The target is UPF0251 protein Swol_2090 from Syntrophomonas wolfei subsp. wolfei: MAREPRCRRVEYMPRVECFKPAGIPLSRLEEVQIKVEELEAIRLKDYLRLEQEDCARRMQVSRPTFQRILVEARAKIAYALSSGRAIRIEGGNYCMGAGYCRRRQREIREGEPCDFKGIAIRTESDATDN

The starting binder is an antibody Fv: VH: QVQLQESGPGLVKPSETLSLTCTVSGFDDDYYYVHWVRQAPGKGLEWLGVINSNGVTHYNTPFTSRLTISVDTSKNQFSLKLSSVTAADTAVYYCARSYRNAFAHWGQGTLVTVSS VL: EIVLTQSPDFQSVTPKEKVTITCRASQSVGSNLHWYQQKPDQSPKLLIKHAKKLESGIPSRFSGSGSGTDFTLTINSLEAEDAATYYCQQTDFPPFTFGQGTKLEIK

Here is the predicted structure of the unmutated complex.
């Protein structure tokens, strides 16, 4: 399959799952879905200002895969903001690897790989509820 | 009952502007989304654009220079204007309301023929 | 833009048989994929929303499955009134594109 979902490492799970235009009840808004790994790509590249290769390493994806995720994430955010839609952060194909790795947390922060235990892998086929 | 009804001239000359109106009723809230979709005879469905009840629009890319979608909430009317039409713009034109992204309500459609 | 490719383009089917129509997206659309039925000279009619949720008033012989890039509409025990063209649509990101359609005819 040309577009197989793979586990993308996410260091932080967002605590806020929805952003919306002020003054309009959420029940009236259509939503733009931002996947968890898409938000992570924005955080690493656009907030933390890391180089693309370092972002890809932290997410444990290839540079082309990171770039695809980032371009899509940016387009979705721009669409939501420009069209007055809510942003819902949910779904995606990711595994949680907080900036914490039991043995190698310093190495993760410095871009080295980490061995994860107990972290669930989520795919789009495993996401059931909206 | 949510209802949508398209109206407008069925015949438009090439290079002129196609102008349609979608009259809506039965909407219970002040904030909703209306889409325009067209279907050339014997062909598939083509999404043209969307407008919300506050007048914010988003157009399909090939149409950004020719298409204007607008709303007059005092009349419960949504308008479509497509300028510089050619025979390729001959189609049945639908308006539809989405709820949570799904297009659950459609007008009956109106055929517009572009011909000399 | 997100391209949706349906398969097959056309199928002639005997009543009471099971019909499967597929829709493949060029990139993941999550569950933002919907199915419509369109009979001749009629507007499209929503059948399945968000990949799997049956729209109110639609017979239970219709079902949807899939997420991401691969989706399926299933008609269990086809009836004569199901002769129509079926479209998938994604609404993950504009333009909100439709598949090319699958025409079902009754043998």
């Amino acid at each position: 399959m040309a577009r197989e979902p793979r586990c993308r490492r996410v260091e932080y799970m967002p605590r806020v799952e929805c952003f919306k235009p002020a003054g309009i009840p959420l029940s009236r808004l259509e939503e733009v879905q931002i996947k968890v790994e898409e938000l992570e790509a924005i955080r690493l590249k656009d907030y933390l200002r890391l180089e693309q290769e370092d972002c890809a390493r932290r997410m444990q994806v290839s540079r082309p895969t990171f770039q695809r995720i980032l371009v899509e994430a940016r387009a979705k955010i721009a669409y939501a903001l420009s069209s007055g839609r809510a942003i819902r952060i949910e779904g995606g194909n990711y595994c949680m690897g907080a900036g914490y790795c039991r043995r190698r947390q310093r190495e993760i922060r410095e871009g080295e790989p980490c061995d994860f235990k107990g972290i669930a892998i989520r795919t789009e086929s495993d996401a059931t509820d909206n | 009952q949510v209802q949508l009804q398209e109206s407008g001239p069925g015949l438009v000359k090439p290079s002129e502007t196609l102008s349609l109106t979608c009259t809506v009723s039965g909407f219970d809230d002040d904030y909703y989304y209306v889409h325009w979709v067209r279907q050339a005879p014997g062909k598939g469905l083509e999404w043209l654009g969307v407008i919300n009840s506050n007048g914010v629009t988003h157009y399909n890319t090939p149409f950004t220079s020719r298409l204007t979608i607008s709303v007059d909430t005092s009349k419960n009317q949504f308008s479509l204007k497509l300028s510089s039409v050619t025979a390729a713009d001959t189609a049945v034109y639908y308006c539809a309301r989405s709820y949570r992204n799904a297009f659950a309500h459609w007008g009956q459609g109106t055929l517009v023929t572009v011909s000399s | 833009e997100i391209v949706l490719t349906q398969s097959p383009d056309f199928q002639s089917v005997t009543p009471k048989e099971k019909v499967t129509i597929t829709c493949r997206a060029s990139q993941s659309v999550g569950s933002n994929l919907h199915w419509y039925q369109q009979k001749p000279d009629q507007s499209p009619k929503l059948l399945i929303k968000h990949a799997k949720k049956l729209e109110s008033g639609i017979p239970s012989r219709f079902s949807g499955s899939g997420s991401g890039t691969d989706f399926t509409l299933t008609i269990n025990s086809l009836e004569a009134e199901d002769a129509a063209t079926y479209y998938c649509q994604q609404t993950d990101f504009p333009p909100f594109t439709f598949g090319q359609g699958t025409k079902l005819e009754i043998k």

The heavy chain meets target residues from I24 to E30 and from S83 to R85, while light-chain CDR3 lies against the target helix carrying A75, K76 and Y79. Numbering is sequential along each chain. All structures and binding outcomes here are computed, with no experiment behind them. Each variant is built on and compared with the reference, the best design so far.

The first variant combines heavy-chain V56S with light-chain P94R, replacing residues that rest on target S83 and Y79, respectively. It is predicted to bind far worse, and the antibody cannot be placed reliably. Lost nonpolar contact or a reshaped light-chain loop could be responsible.

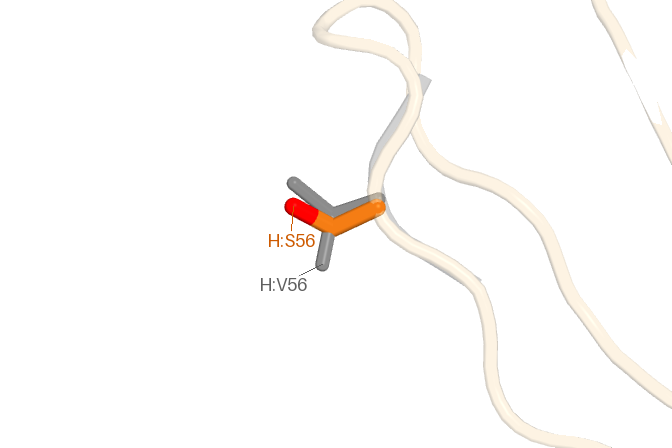
Heavy-chain V56S, with the old side chain gray, the new one orange and target residues, wherever close-ups include them, blue. These views use one predicted model apiece and draw its polar contacts as dashes; the discussion ignores those that don't recur across predictions.

Heavy-chain Y31L comes with light-chain S31H. The tyrosine touches target I24, R28 and L29 and hydrogen-bonds to the G84 backbone; the serine has no steady partner. Predicted binding is about the same, so the reference stays. In a shifted pose, leucine meets target I24 and G84 while histidine grazes E90, suggesting that heavy-chain position 31 can manage without a ring.

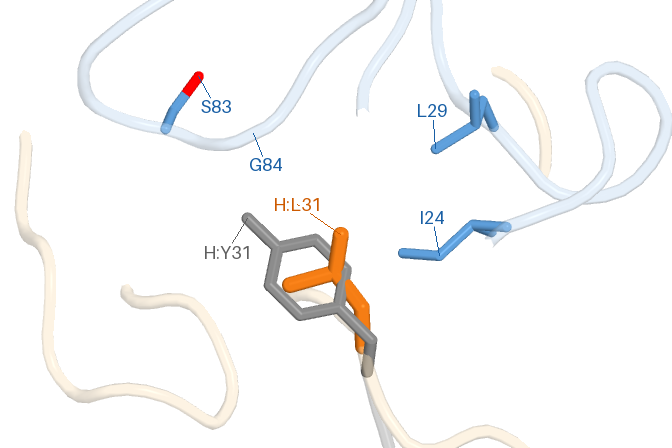
Heavy-chain Y31L beside target I24, L29, S83 and G84.

Heavy-chain Y33S/S98T changes two hydrogen-bond partners of target E30, of which the tyrosine also lies against R85. The variant is predicted to bind far worse. No dependable pose emerges; losing the ring's packing is a plausible cause, though the threonine may contribute.

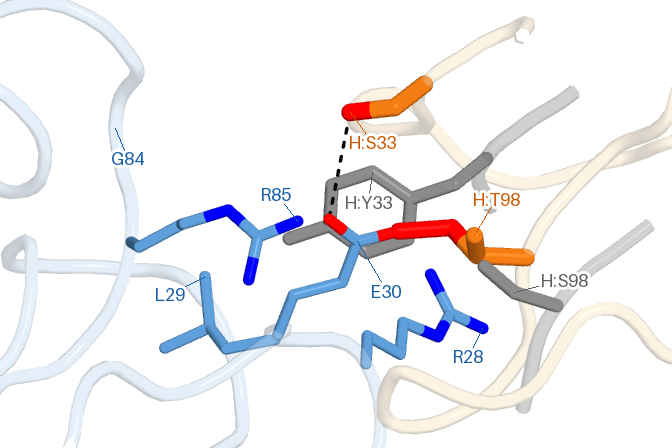
Heavy-chain Y33S/S98T with target R28, L29, E30, G84 and R85.

Heavy-chain Y31F/Y33F removes the hydroxyls from tyrosines that bond to the target backbone at G84 and E30. With it, light-chain D92Y replaces an aspartate that pairs with target K76 but sits near the like-charged E72. Predicted binding hardly moves, and nothing is kept. Both phenylalanines retain packing, and the new tyrosine contacts target Q33 and K76, so gains and losses may cancel.

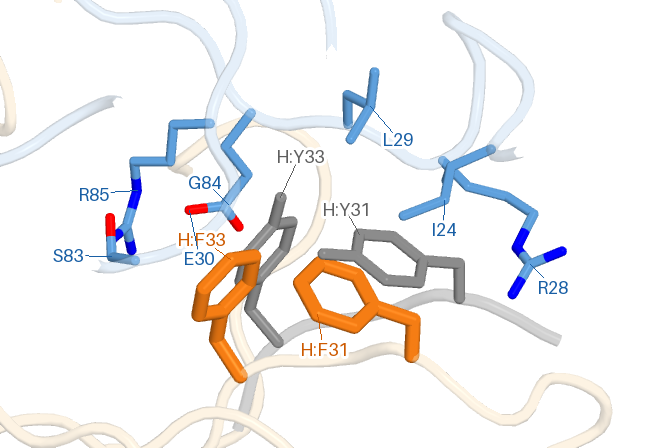
Heavy-chain Y31F/Y33F near target I24, E30, G84 and R85.

In heavy-chain Y33S/Y99K/R100G, the ring on target E30 and R85 is replaced along with two CDR3 residues that only brush target S27, E30 and E31. Binding is predicted to be far worse, with no trustworthy pose. The recurrence of Y33S casts suspicion on the missing ring, although glycine could also loosen the loop.

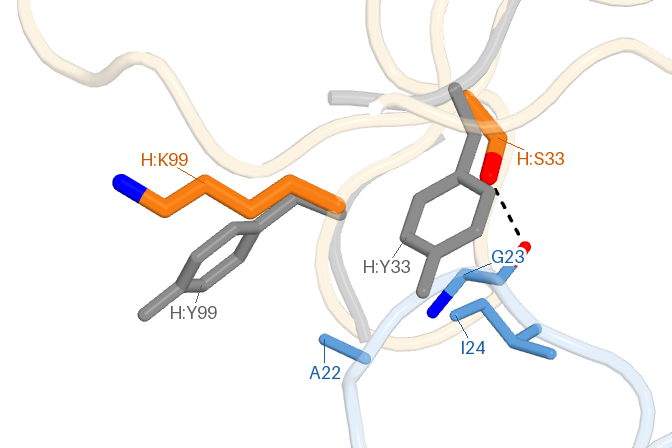
Heavy-chain Y33S/Y99K with target A22, G23 and I24.

Heavy-chain Y31F and light-chain D92Y now appear as a pair, changing the ring on target I24, R28 and L29 and the aspartate near target E72 and K76. This variant is predicted to bind better and becomes the reference. Heavy-chain F31 rests on target I24 and L29, and the retained heavy-chain Y33 picks up a bond to the G84 backbone. Light-chain Y92 lies against target Q33 and K76 and hydrogen-bonds to the lysine. Trading a salt bridge for broader packing and less repulsion probably helps, though neither replacement is tested alone.

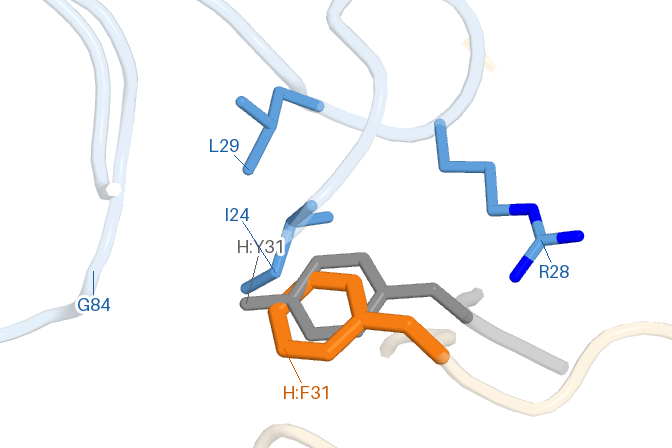
Heavy-chain Y31F among target I24, R28, L29 and G84.

Heavy-chain Y33F/Y99I alters the tyrosine bonded to the target backbone at E30 and G84, plus one that skims S27 and E30. The prediction is essentially unchanged, as is the reference. Heavy-chain F33 still covers target E30 and R85, which suggests that the ring matters more than its hydroxyl.

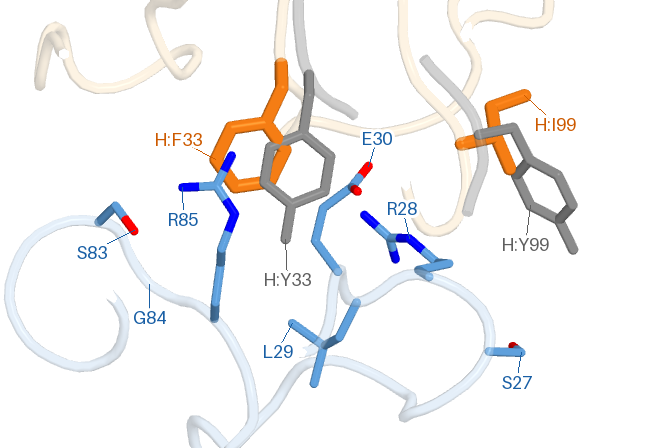
Heavy-chain Y33F/Y99I near target S27, E30, G84 and R85.

Heavy-chain D30S/F31A/Y33N replaces a salt-bridge partner of target R28 and the rings on target I24, L29, E30 and R85. The variant is predicted to bind far worse and finds no reliable placement. Small side chains probably cannot supply the surface this loop normally offers.

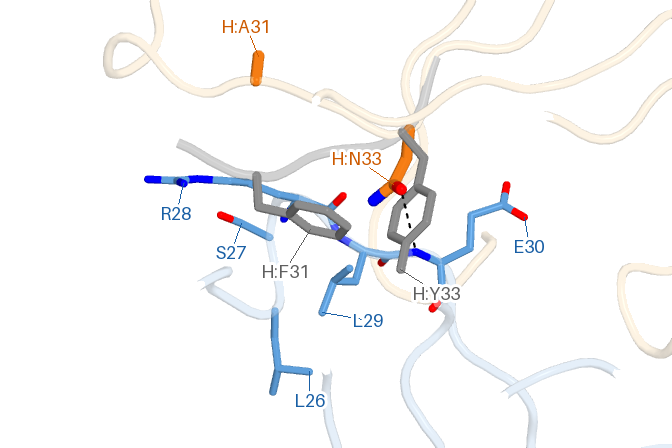
Heavy-chain F31A/Y33N with target L26 through E30.

Next, heavy-chain Y33F/T57P joins light-chain F96Y. The tyrosine sits on target E30 and R85, while the threonine and phenylalanine just reach S82 and Y79, respectively. Predicted binding improves, and all three replacements are carried forward. Light-chain Y96 now hydrogen-bonds to target Y79, heavy-chain F33 keeps the ring's packing, and the proline makes no steady contact. The new bond is an attractive explanation, but proline may also help by restraining its loop.

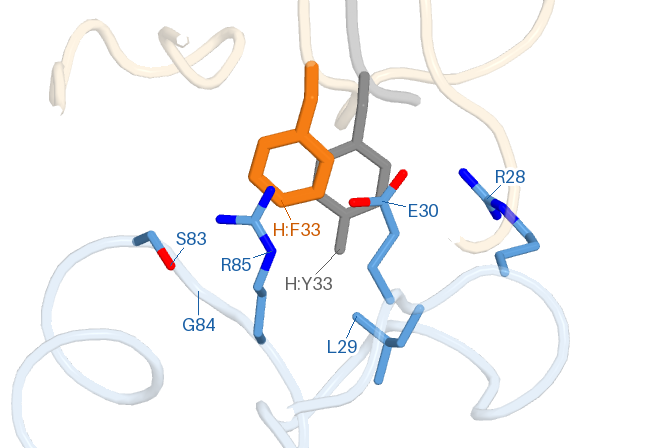
Heavy-chain Y33F beside target E30, S83, G84 and R85.

Heavy-chain N54D and light-chain V29I change residues with no steady hold on the target. The pair is predicted to bind slightly better and is kept. Neither new residue makes steady contact either. Elsewhere, heavy-chain D28 gains a salt bridge to target R28, but the contacts offer no direct explanation.

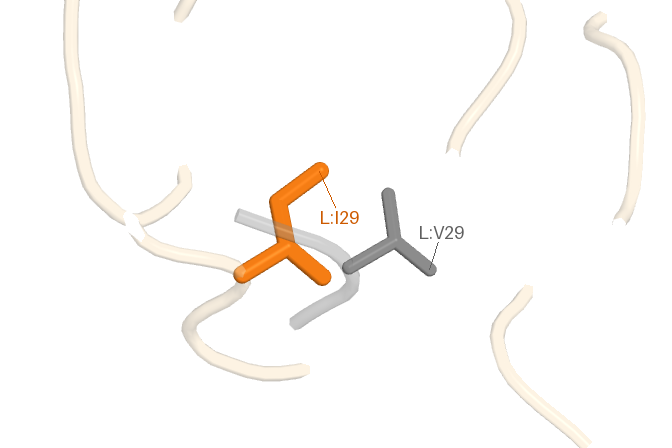
The light-chain V29I replacement in close-up.

Heavy-chain F33K/H58N replaces the ring on target E30, S83 and R85 and the histidine against target Y79. Predicted binding is far worse, and no pose is convincing. Lysine might seem suited to target E30, but it also brings positive charge toward R85, and losing both rings probably costs substantial packing.

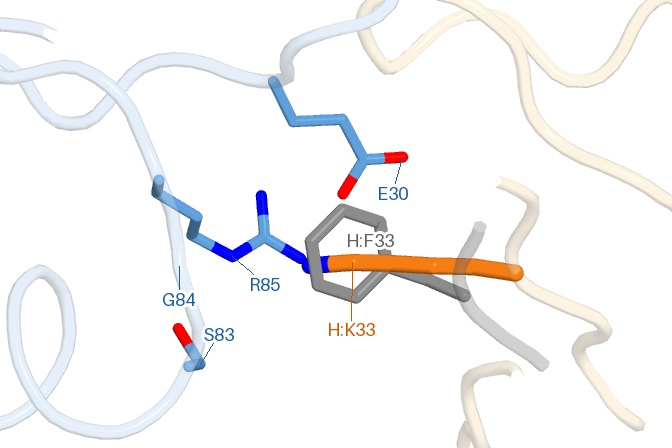
Heavy-chain F33K with target E30, S83, G84 and R85.

Heavy-chain F31Y/F33S restores tyrosine beside target I24 and G84 and shortens the residue on E30, S83 and R85. This variant is predicted to bind far worse. The pose moves, with the tyrosine on target I24 and the serine scarcely reaching E30. Since the starting design accommodates that tyrosine, the serine is the likelier cause.

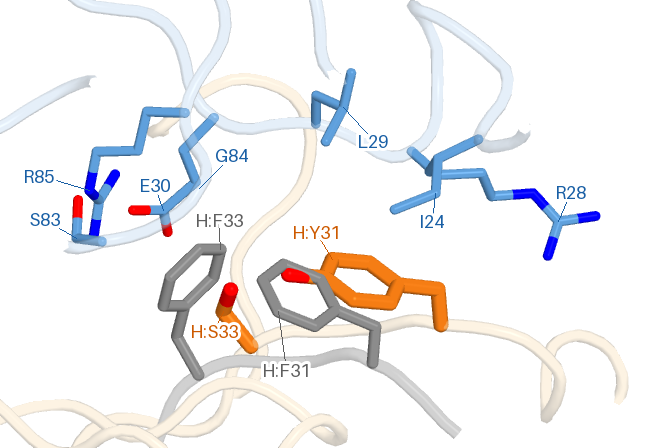
Heavy-chain F31Y/F33S near target I24, E30, S83, G84 and R85.

Heavy-chain V56L accompanies light-chain S31Y/Y92N. The valine grazes target S82, the serine grazes I108 and E110, and the tyrosine engages Q33 and K76. The prediction is for worse binding. Leucine settles against target S82 and the new tyrosine against E107 and I108, but asparagine keeps only Q33. The added contacts apparently fail to repay losses that include target K76.

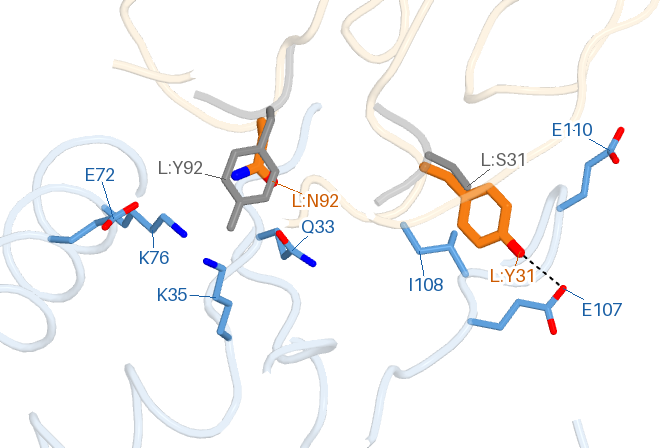
Light-chain S31Y/Y92N with target Q33, K76, E107, I108 and E110.

Light-chain S31Q/F93W changes that same peripheral serine and the phenylalanine lying on target A75, K76 and Y79. Predicted to bind slightly better, it becomes the reference. The pose shifts, glutamine has no steady partner, and tryptophan meets the same helical residues, perhaps covering them more fully with its larger ring system.

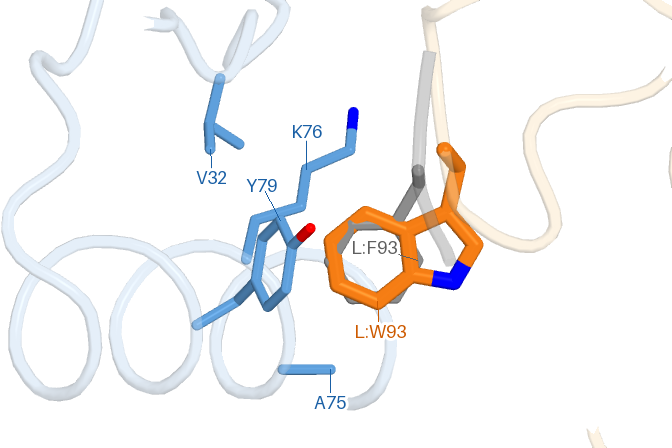
Light-chain F93W beside target V32, A75, K76 and Y79.

Heavy-chain R100S/N101K replaces an arginine that touches target S27, bonds backbone to backbone with L29 and pairs with E31, albeit near R88. The asparagine contacts target E30 and the E31 backbone. Binding is predicted to worsen. Serine bonds to target S27 and lysine lies along E30 and E31 without a salt bridge, probably a poor exchange for the original interactions.

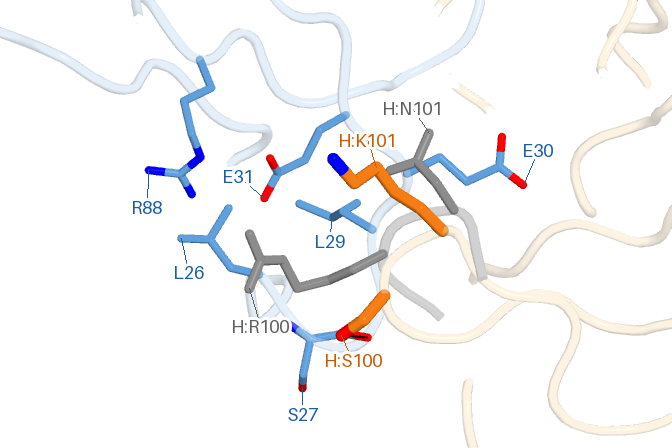
Heavy-chain R100S/N101K near target S27, L29, E30, E31 and R88.

Heavy-chain V56I/R100Q with light-chain Y96D changes the valine now on target S83, the arginine paired with E31 and the tyrosine bonded to Y79. The variant is predicted to bind worse. Glutamine preserves the backbone bond to target L29 and hydrogen-bonds to E31, but isoleucine only brushes S82 and aspartate makes no steady contact. Losing the salt bridge, the Y79 bond or the S83 packing could each matter.

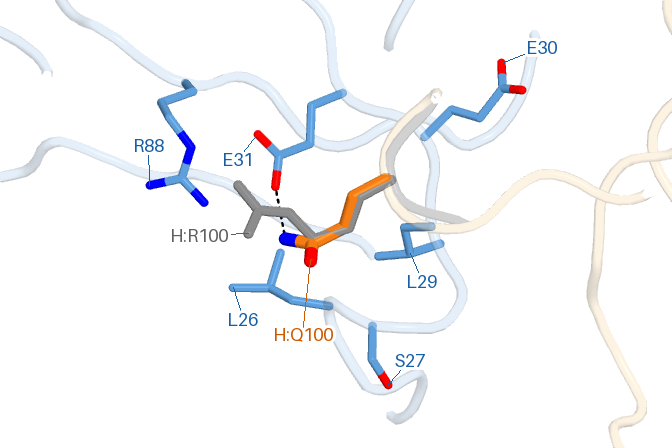
Heavy-chain R100Q with target L26, S27, L29, E31 and R88.

Heavy-chain D29Y and light-chain N32T replace a salt-bridge partner of target R28 and a hydrogen-bond partner of Q33. Predicted binding stays level, and the reference stands. Tyrosine lies against target P25 and R28, while threonine scarcely reaches Q33. Heavy-chain D28 takes over the salt bridge, which may cushion the change.

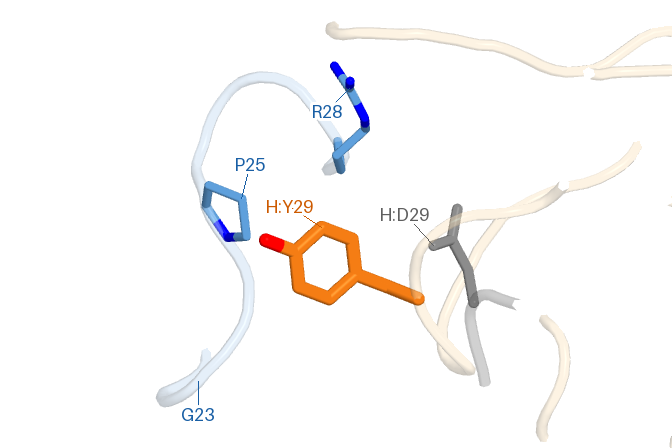
Heavy-chain D29Y beside target G23, P25 and R28.

Heavy-chain Y99I and light-chain W93F alter a tyrosine skimming target S27 and L29 and the tryptophan on A75, K76 and Y79. This combination is predicted to bind worse. Phenylalanine keeps the same partners, and isoleucine grazes target S27. Because Y99I appears earlier in a neutral variant, the smaller ring is the likelier cause.

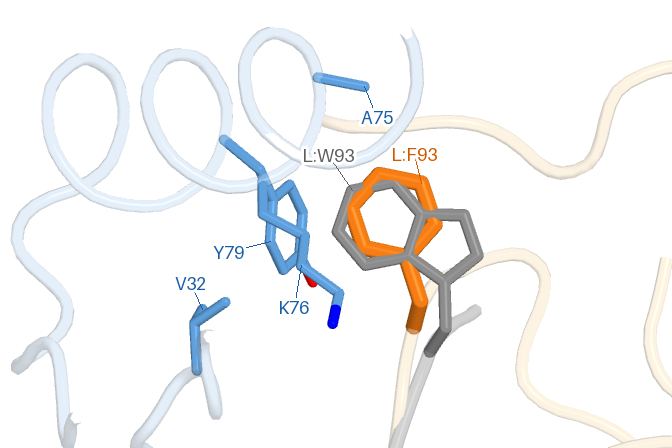
Light-chain W93F beside target V32, A75, K76 and Y79.

The best design carries heavy-chain Y31F/Y33F/N54D/T57P and light-chain V29I/S31Q/D92Y/F93W/F96Y. It has a confidently modelled interface and is predicted to bind far better than the start: VH: QVQLQESGPGLVKPSETLSLTCTVSGFDDDFYFVHWVRQAPGKGLEWLGVINSDGVPHYNTPFTSRLTISVDTSKNQFSLKLSSVTAADTAVYYCARSYRNAFAHWGQGTLVTVSS VL: EIVLTQSPDFQSVTPKEKVTITCRASQSIGQNLHWYQQKPDQSPKLLIKHAKKLESGIPSRFSGSGSGTDFTLTINSLEAEDAATYYCQQTYWPPYTFGQGTKLEIK

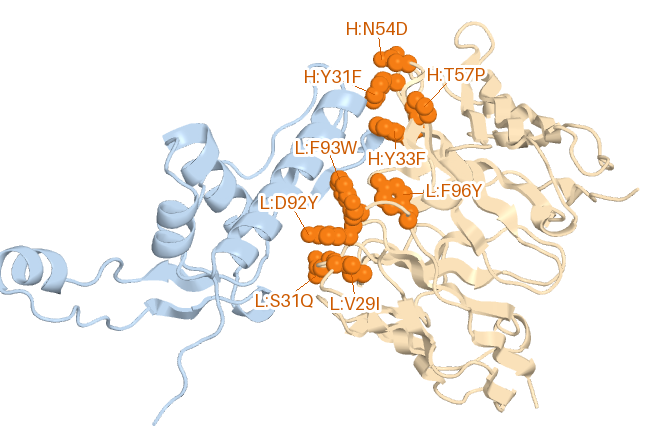
The whole final complex, with the target pale blue, the binder pale orange and side chains that differ from the start as orange spheres.

The predictions favor aromatic packing on two target patches, though replacements always come in groups and individual roles are inferred. Against target E30 and R85, heavy-chain position 33 wants phenylalanine or tyrosine: every variant with serine, asparagine or lysine there is predicted to bind far worse. Heavy-chain position 31 suits a sizeable hydrophobic residue against target I24. Along the helix, the preference is for light-chain Y92 on target Q33 and K76, light-chain W93 across A75, K76 and Y79, and light-chain P94 and Y96 with heavy-chain H58 around target Y79.

The favored polar contacts come from heavy-chain S98 and N101 at target E30, heavy-chain R100 at target E31, and an acidic heavy-chain CDR1 residue near target R28. The predictions argue against swapping the central rings for small or charged side chains, or giving up these established interactions for new contacts at the rim.